Antibody Fv variants against a bacterial SCP orthologue domain-containing protein

The starting design is an antibody Fv that sits across strands and loops of a bacterial SCP orthologue domain-containing protein, with its light chain reaching a helix.

Target: MPARLKVLTAAELESADTKARVKHYLAVLETRAPGKSVEVRVPPFAAVQAIPGVRHTRGTPPAVVETDAETWLAVATGRTTWAEAVDSGKVAASGERTDLTPYLPLTEGTAP

Starting design: VH: QITLKESGPTLVKPTQTLTLTCTFSGFSPGDKVRDGSWIRQPPGKALEWLASIIWNNQVFYNPSLKSRLTVTKDTSKNQVVLTMTNMDPVDTATYYCARDFSISFGYWGQGTLVTVSS VL: DIQMTQSPSSLSTSVGDRVTITCRASQDIDENLAWYQQKPGKAPKLLIYDADRLQSGVASRFSGSGSGTDFTFTISSLQPEDVATYFCQQTDDLPTTFGQGTKLEIK

Predicted starting complex, target first:
Amino acid sequence: MPARLKVLTAAELESADTKARVKHYLAVLETRAPGKSVEVRVPPFAAVQAIPGVRHTRGTPPAVVETDAETWLAVATGRTTWAEAVDSGKVAASGERTDLTPYLPLTEGTAP
Amino acid sequence: QITLKESGPTLVKPTQTLTLTCTFSGFSPGDKVRDGSWIRQPPGKALEWLASIIWNNQVFYNPSLKSRLTVTKDTSKNQVVLTMTNMDPVDTATYYCARDFSISFGYWGQGTLVTVSS
Amino acid sequence: DIQMTQSPSSLSTSVGDRVTITCRASQDIDENLAWYQQKPGKAPKLLIYDADRLQSGVASRFSGSGSGTDFTFTISSLQPEDVATYFCQQTDDLPTTFGQGTKLEIK
Repeated sequence: MPARLKVLTAAELESADTKARVKHYLAVLETRAPGKSVEVRVPPFAAVQAIPGVRHTRGTPPAVVETDAETWLAVATGRTTWAEAVDSGKVAASGERTDLTPYLPLTEGTAP
Repeated sequence: QITLKESGPTLVKPTQTLTLTCTFSGFSPGDKVRDGSWIRQPPGKALEWLASIIWNNQVFYNPSLKSRLTVTKDTSKNQVVLTMTNMDPVDTATYYCARDFSISFGYWGQGTLVTVSS
Repeated sequence: DIQMTQSPSSLSTSVGDRVTITCRASQDIDENLAWYQQKPGKAPKLLIYDADRLQSGVASRFSGSGSGTDFTFTISSLQPEDVATYFCQQTDDLPTTFGQGTKLEIK
């Protein structure tokens, strides 16, 4: 199934505002790691479901990763490691499979 | 099942400050309130988003009302509190709390009608 | 601010009819649009998010489509319990804004 959010070309990304950049890297994650086991939220801009695994079912709380735009862009581009972001309290994660380290950075293959 | 309930005064005089509390309940063990939002609806009119507080206590305010609004969160009580200053009769509305700001509001309180009159 | 314009403002149709309500955004909002149902004296209920995704527990007769600036909400076969006001919300930019609503009645 194609990514719900649009993956930008390199040229589009260079001129993109914060919202477009956040959405872009969420789209890359969704494409790279398709699944519905983790909801990754970057308020106020966007959220996606990603990561292979057991999907949320009734009676089981969803796994959630939540962060702000600055931190999301930093981990997505490799300016900050996932571990640093979590350790500094800039990422709230609950549930299984919420360690995004294997998928980061998201800059490789950013253009279609 | 998570539920939200608004509490506070239903009648306020012009110029007074309104304080409303949204209490969240029904969380799984160990979970606490993460985000909360305030939306109002004047009688017969469209909904208007007021403010949202997120997991790290950052607050986003509707710019048209920002100088009058304060939102805080108390995770130990699972409460989100709205304070709105200098109330005016045009602020008469049903005030709702809601959650899941980053996606769409899937959970709402029942709402509380606040009437502003002399 | 992004303005949301709904059409029509009201409509009256028969049980079993197909109902179509539209929402237009004042700028491109991608698929960042939700649809809500609100019955008198009650809080809004989320039906559709991200333009075409059905919220859990919502009947399959409700659907949404569109992207960019023009969005459509459809009830495939109107039921008596669907009498309500329906409105859209753009979730693309702050302040998040709502349409004025469409009051749906049964003839």

Binder residues carry H: or L: for the heavy or light chain, target residues have no prefix, and numbering is sequential along each chain. All structures and effects come from computer prediction, with nothing measured in a laboratory.

H:F60, H:F101 and L:L94 gather around P44, while H:I54 rests on P43 and H:I103 on E39 and A47. H:W55 covers E66, T67 and K90 through A92. Salt bridges join H:R34 to E66, H:D100 to R41, and light-chain aspartates to R4, K19 and K23.

The swap H:F101K, in CDR-H3, sharply decreases predicted affinity. Phenylalanine lies against P44, and a charged lysine is probably a poor partner for that nonpolar ring. The mutant cannot be placed reliably, so its contacts are unknown, and the starting design remains the current lead.

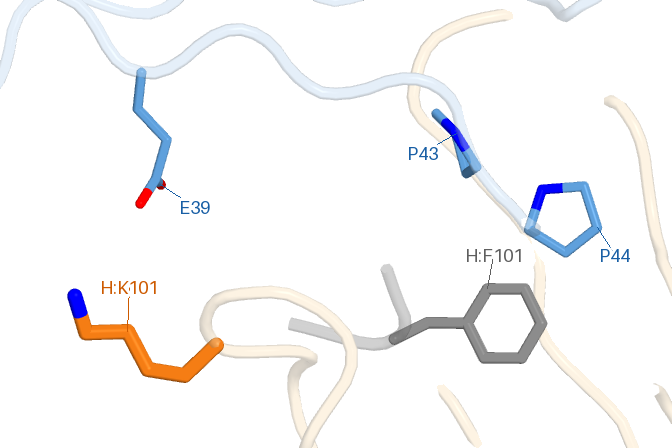
H:F101K is overlaid on the earlier pose near E39, P43 and P44, with the old side chain gray, the new one orange and target residues blue. Dashes in these pictures mark polar contacts in a single prediction; only those that persist from model to model count as bonds in the text.

H:I103V, in the same loop, ranks higher and becomes the current lead. Valine keeps isoleucine's contact with E39 but gives up A47, and H:D35 comes near the similarly charged E66. These contacts do not explain the gain.

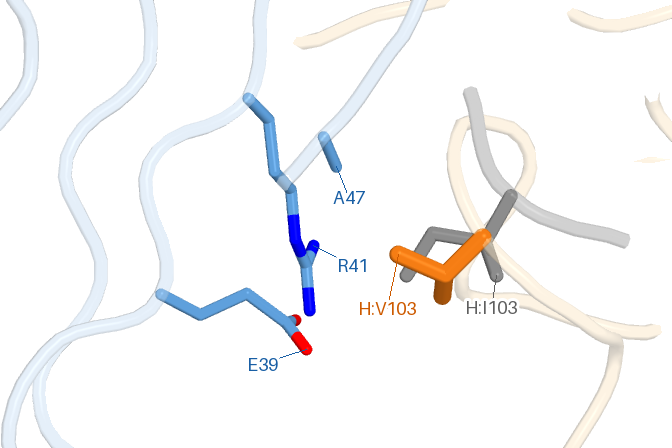
H:I103V is shown with E39, R41 and A47.

The mutant combining H:R34G, H:F60H and H:V103P is far less likely to bind, by the model, and is dropped. The old residues meet E66, P44 and E39, respectively, and no dependable pose emerges for their replacements. Glycine and proline could disturb their loops, and histidine is more polar than phenylalanine, but the effects cannot be separated.

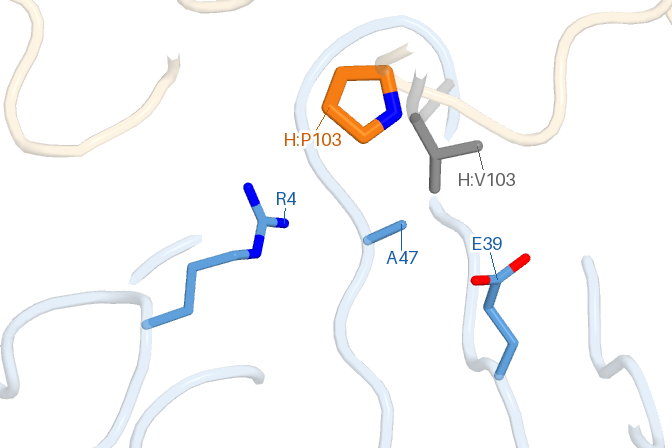
H:V103P is overlaid on the earlier pose with R4, E39 and A47.

H:F60V alone, in CDR-H2, ranks far lower than the current lead. It removes an aromatic ring from P44 and leaves the binder's placement uncertain. Aromatic faces pair well with proline, and valine is probably too short to substitute.

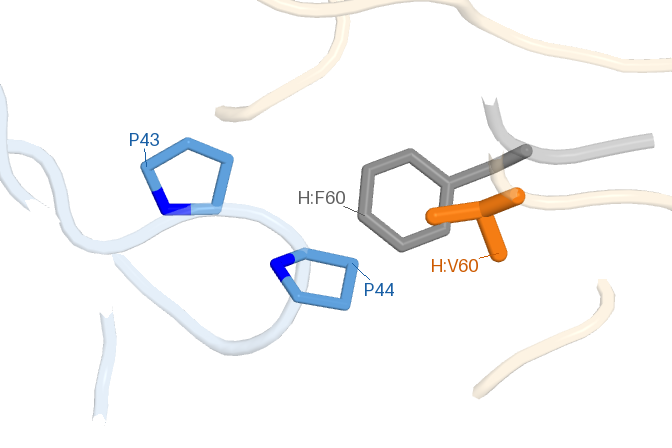
H:F60V is shown with P43 and P44.

H:V103M is predicted to be very harmful, so valine stays. Methionine touches P44 instead of E39, and the pose shifts: H:F101 moves from P44 to E39, while H:S102 leaves R41 and P43. In this setting, the longer side chain seems to displace its neighbors.

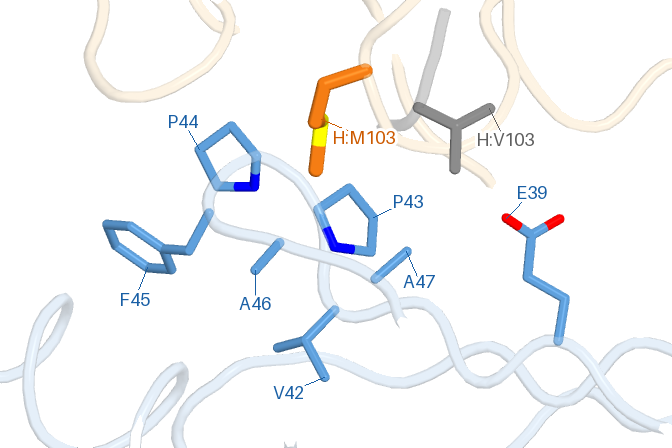
H:V103M is shown with E39 and V42 through A47.

With H:S102M, predicted affinity increases, and the swap is carried forward. Serine touches R41 and P43, whereas methionine extends along P43, P44, F45 and A46. Fuller coverage of this nonpolar stretch plausibly outweighs the accompanying loss of contact between H:F101 and P44.

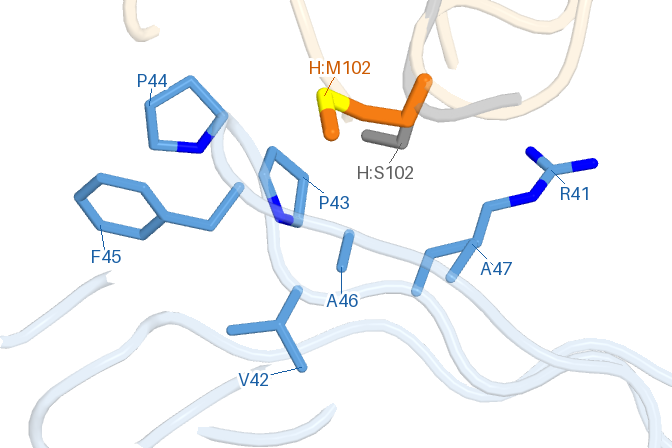
H:S102M is shown with R41 through A47.

Together, H:D100A, H:V103L and L:T96W are predicted to be helpful, and all enter the current lead. Alanine trades the salt bridge to R41 for a backbone hydrogen bond, and leucine meets A46 and A47 instead of E39. In CDR-L3, tryptophan reaches P44 where threonine had no lasting contact. The binder also shifts, with H:M102 leaving P43 through F45 and gaining a backbone hydrogen bond to E39. Better nonpolar packing may be responsible, though no single swap can take the credit.

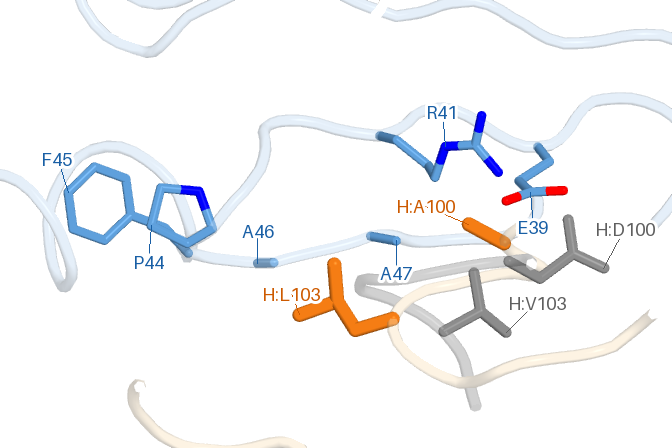
H:V103L and H:D100A are shown with E39, R41 and P44 through A47.

H:W55H, in CDR-H2, is more likely to bind, by the model, and becomes the current lead. Tryptophan lies over E66, T67, G89, K90 and A92. Histidine stays against E66, T67 and A92 and adds hydrogen bonds to E66 and the K90 backbone. Nearby, H:I54 reaches E66 and H:N56 bonds to D68, although H:A100 loses its bond to R41. The smaller, polar ring may let the loop settle against this acidic patch.

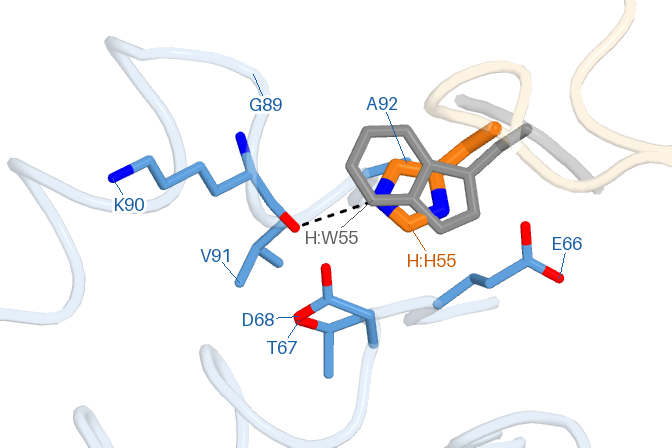
H:W55H is shown with E66 through D68 and G89 through A92.

H:R34H, in CDR-H1, leaves predicted affinity about the same and is not kept. Arginine touches V64, E66 and A92 but sits near the positive R41. Histidine makes no consistent contact, while H:D31 picks up S94 and G95, and H:K32 meets A92. The gains and losses may cancel.

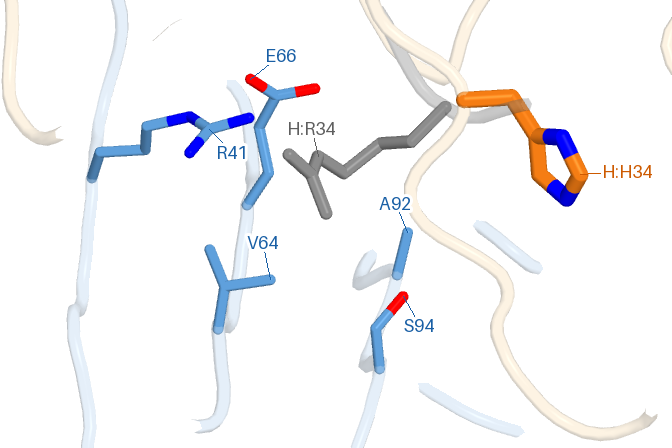
H:R34H is shown with R41, V64, E66, A92 and S94.

L:S56D, in CDR-L2, ranks level with the current lead, which stands. A contact with T57 gives way to a salt bridge with R55. The new charge pair may only repay the cost of drawing both groups out of water.

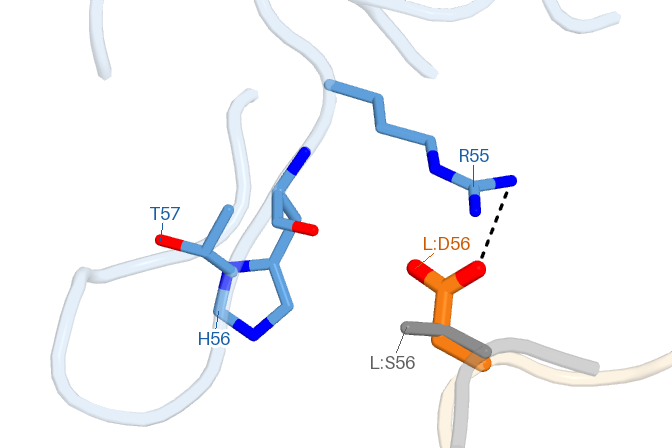
L:S56D is shown with R55, H56 and T57.

H:A100W is predicted to be harmless but no help, and alanine stays. Alanine only grazes E39 and R41, whereas tryptophan leans on R41 and P43, as H:L103 now does too. H:R34 meanwhile loses its packing against E66. The site evidently has room for bulk without rewarding it.

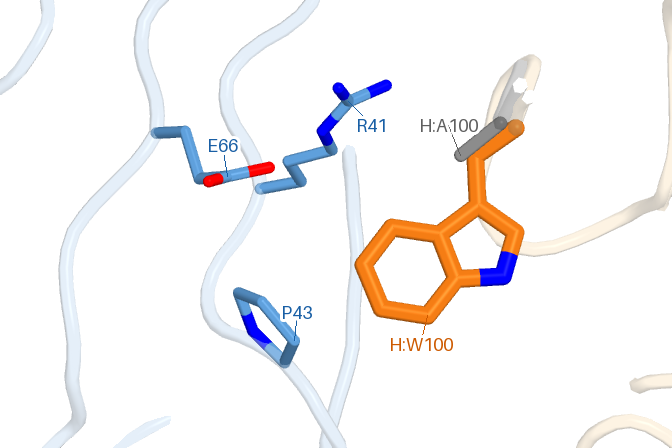
H:A100W is shown with R41, P43 and E66.

Combining H:F60V, L:Y49Q and L:D92L greatly decreases predicted affinity, and the mutant is set aside. In the current lead, H:F60 covers P43 and P44, the framework residue L:Y49 hydrogen-bonds to Q49 and R55, and L:D92 pairs with K19. The mutant has no trustworthy pose. H:F60V was very damaging alone and may suffice here, so the cost of the light-chain swaps is unresolved.

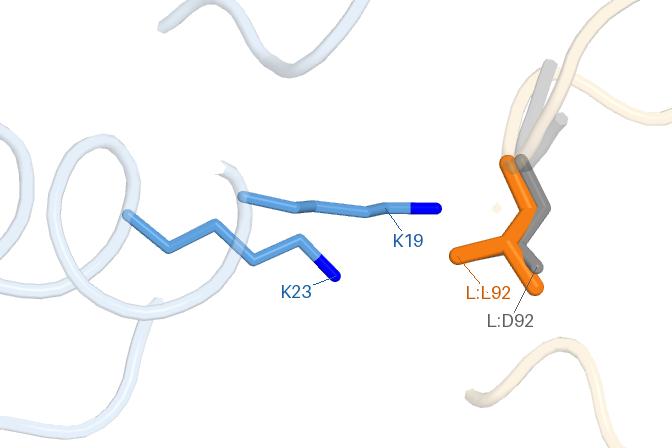
L:D92L is overlaid on the earlier pose with K19 and K23.

The mutant with H:H55F, H:F101Q and H:M102G is about as likely to bind, by the model, as the current lead, which is retained. Phenylalanine loses histidine's side-chain hydrogen bonds but keeps the backbone bond to E66 and spreads over K90 and V91. Position H:101 only brushes the target before and after, which may be why it accepts glutamine here. Glycine gives up methionine's packing against E39 and A47 through Q49, yet preserves the backbone bonds to E39 and R41. Those main-chain bonds may do much of the work, although opposing effects could be hidden in the combination.

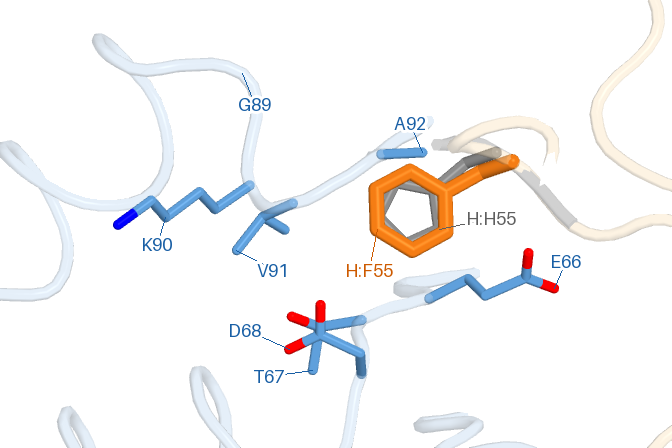
H:H55F is shown with E66 through D68 and G89 through A92.

H:L103M ranks about the same and is not adopted. Methionine keeps leucine's contacts with P44, A46 and A47 and adds F45, while H:D35 loses a salt bridge to R41 and H:R34 gains one to E66. The contrast with H:V103M suggests that the intervening swaps have repositioned the loop to accept a longer side chain.

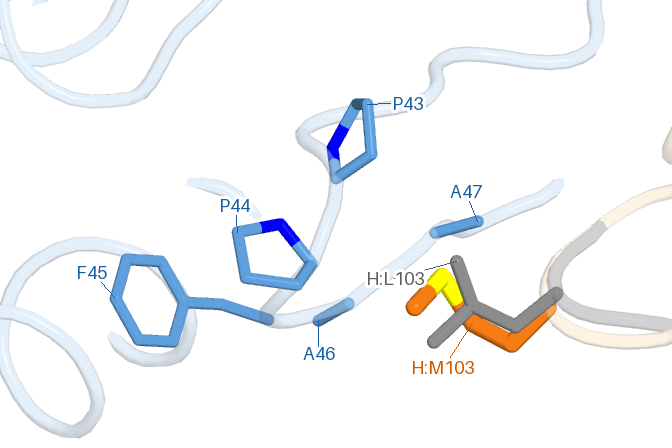
H:L103M is shown with P43 through A47.

L:L54Q, in CDR-L2, is predicted to be neutral, and leucine remains. Both residues make a backbone hydrogen bond to R55, which presumably depends little on the side chain.

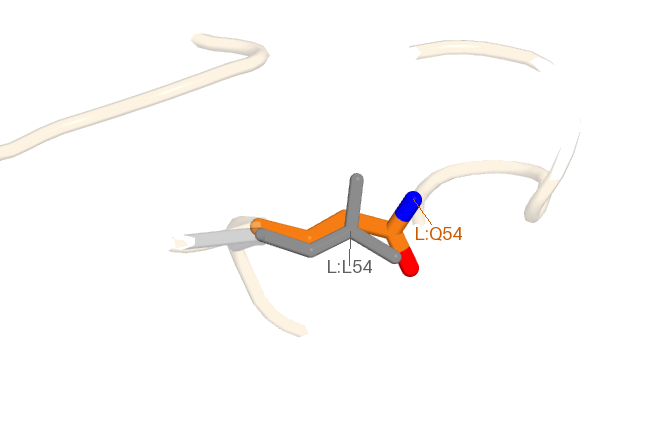
L:L54Q is shown with no target residue near enough to draw.

With H:M102D, predicted affinity decreases, so methionine is kept. Aspartate holds the backbone bonds to E39 and R41 and still touches A47, but loses packing against E39, V48 and Q49. L:Y49 also loses its hydrogen bond to Q49, and new salt bridges elsewhere do not compensate. Because glycine was tolerated here in combination, a negative charge beside E39 is a likelier cause than lost bulk alone.

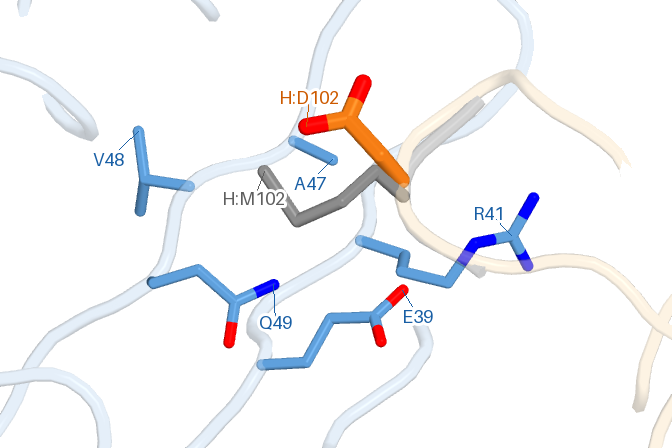
H:M102D is shown with E39, R41 and A47 through Q49.

The best design overall carries H:W55H, H:D100A, H:S102M, H:I103L and L:T96W relative to the start. It ranks far higher than the starting design, and its interface is predicted with confidence.

Final design: VH: QITLKESGPTLVKPTQTLTLTCTFSGFSPGDKVRDGSWIRQPPGKALEWLASIIHNNQVFYNPSLKSRLTVTKDTSKNQVVLTMTNMDPVDTATYYCARAFMLSFGYWGQGTLVTVSS VL: DIQMTQSPSSLSTSVGDRVTITCRASQDIDENLAWYQQKPGKAPKLLIYDADRLQSGVASRFSGSGSGTDFTFTISSLQPEDVATYFCQQTDDLPWTFGQGTKLEIK

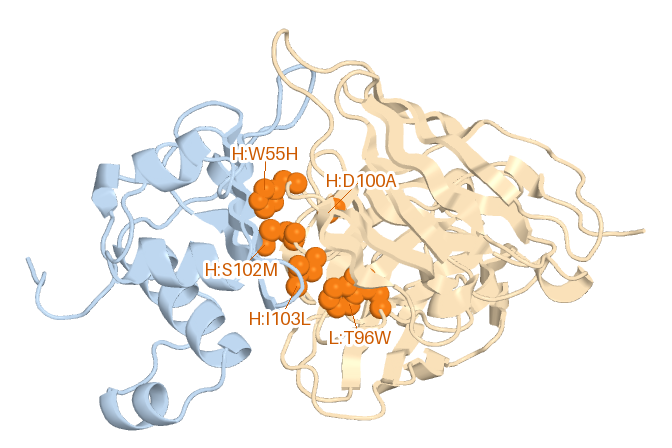
The final complex is shown with the target pale blue, the binder pale orange and side chains that differ from the start as orange spheres.

Against this target, the predictions favor nonpolar cover over P43 through A47. The clearest preference is phenylalanine at H:60, supported by L:L94, by L:W96 (tested only in combination), and by leucine or methionine at H:103 once the surrounding loop accommodates them. They also favor an uncharged H:102 that makes backbone bonds to E39 and R41, with methionine preferred to serine, and a compact ring at H:55 against E66, with histidine preferred to tryptophan. Light-chain aspartates face R4, K19 and K23, although their individual worth is untested.

Extra bulk at H:100 and an added salt bridge to R55 bring no predicted gain, and H:34 and L:54 tolerate the single swaps tried. The predictions argue against valine at H:60, aspartate at H:102 beside E39, lysine at H:101 while that position faces P44, and a long side chain at H:103 where it would displace its neighbors.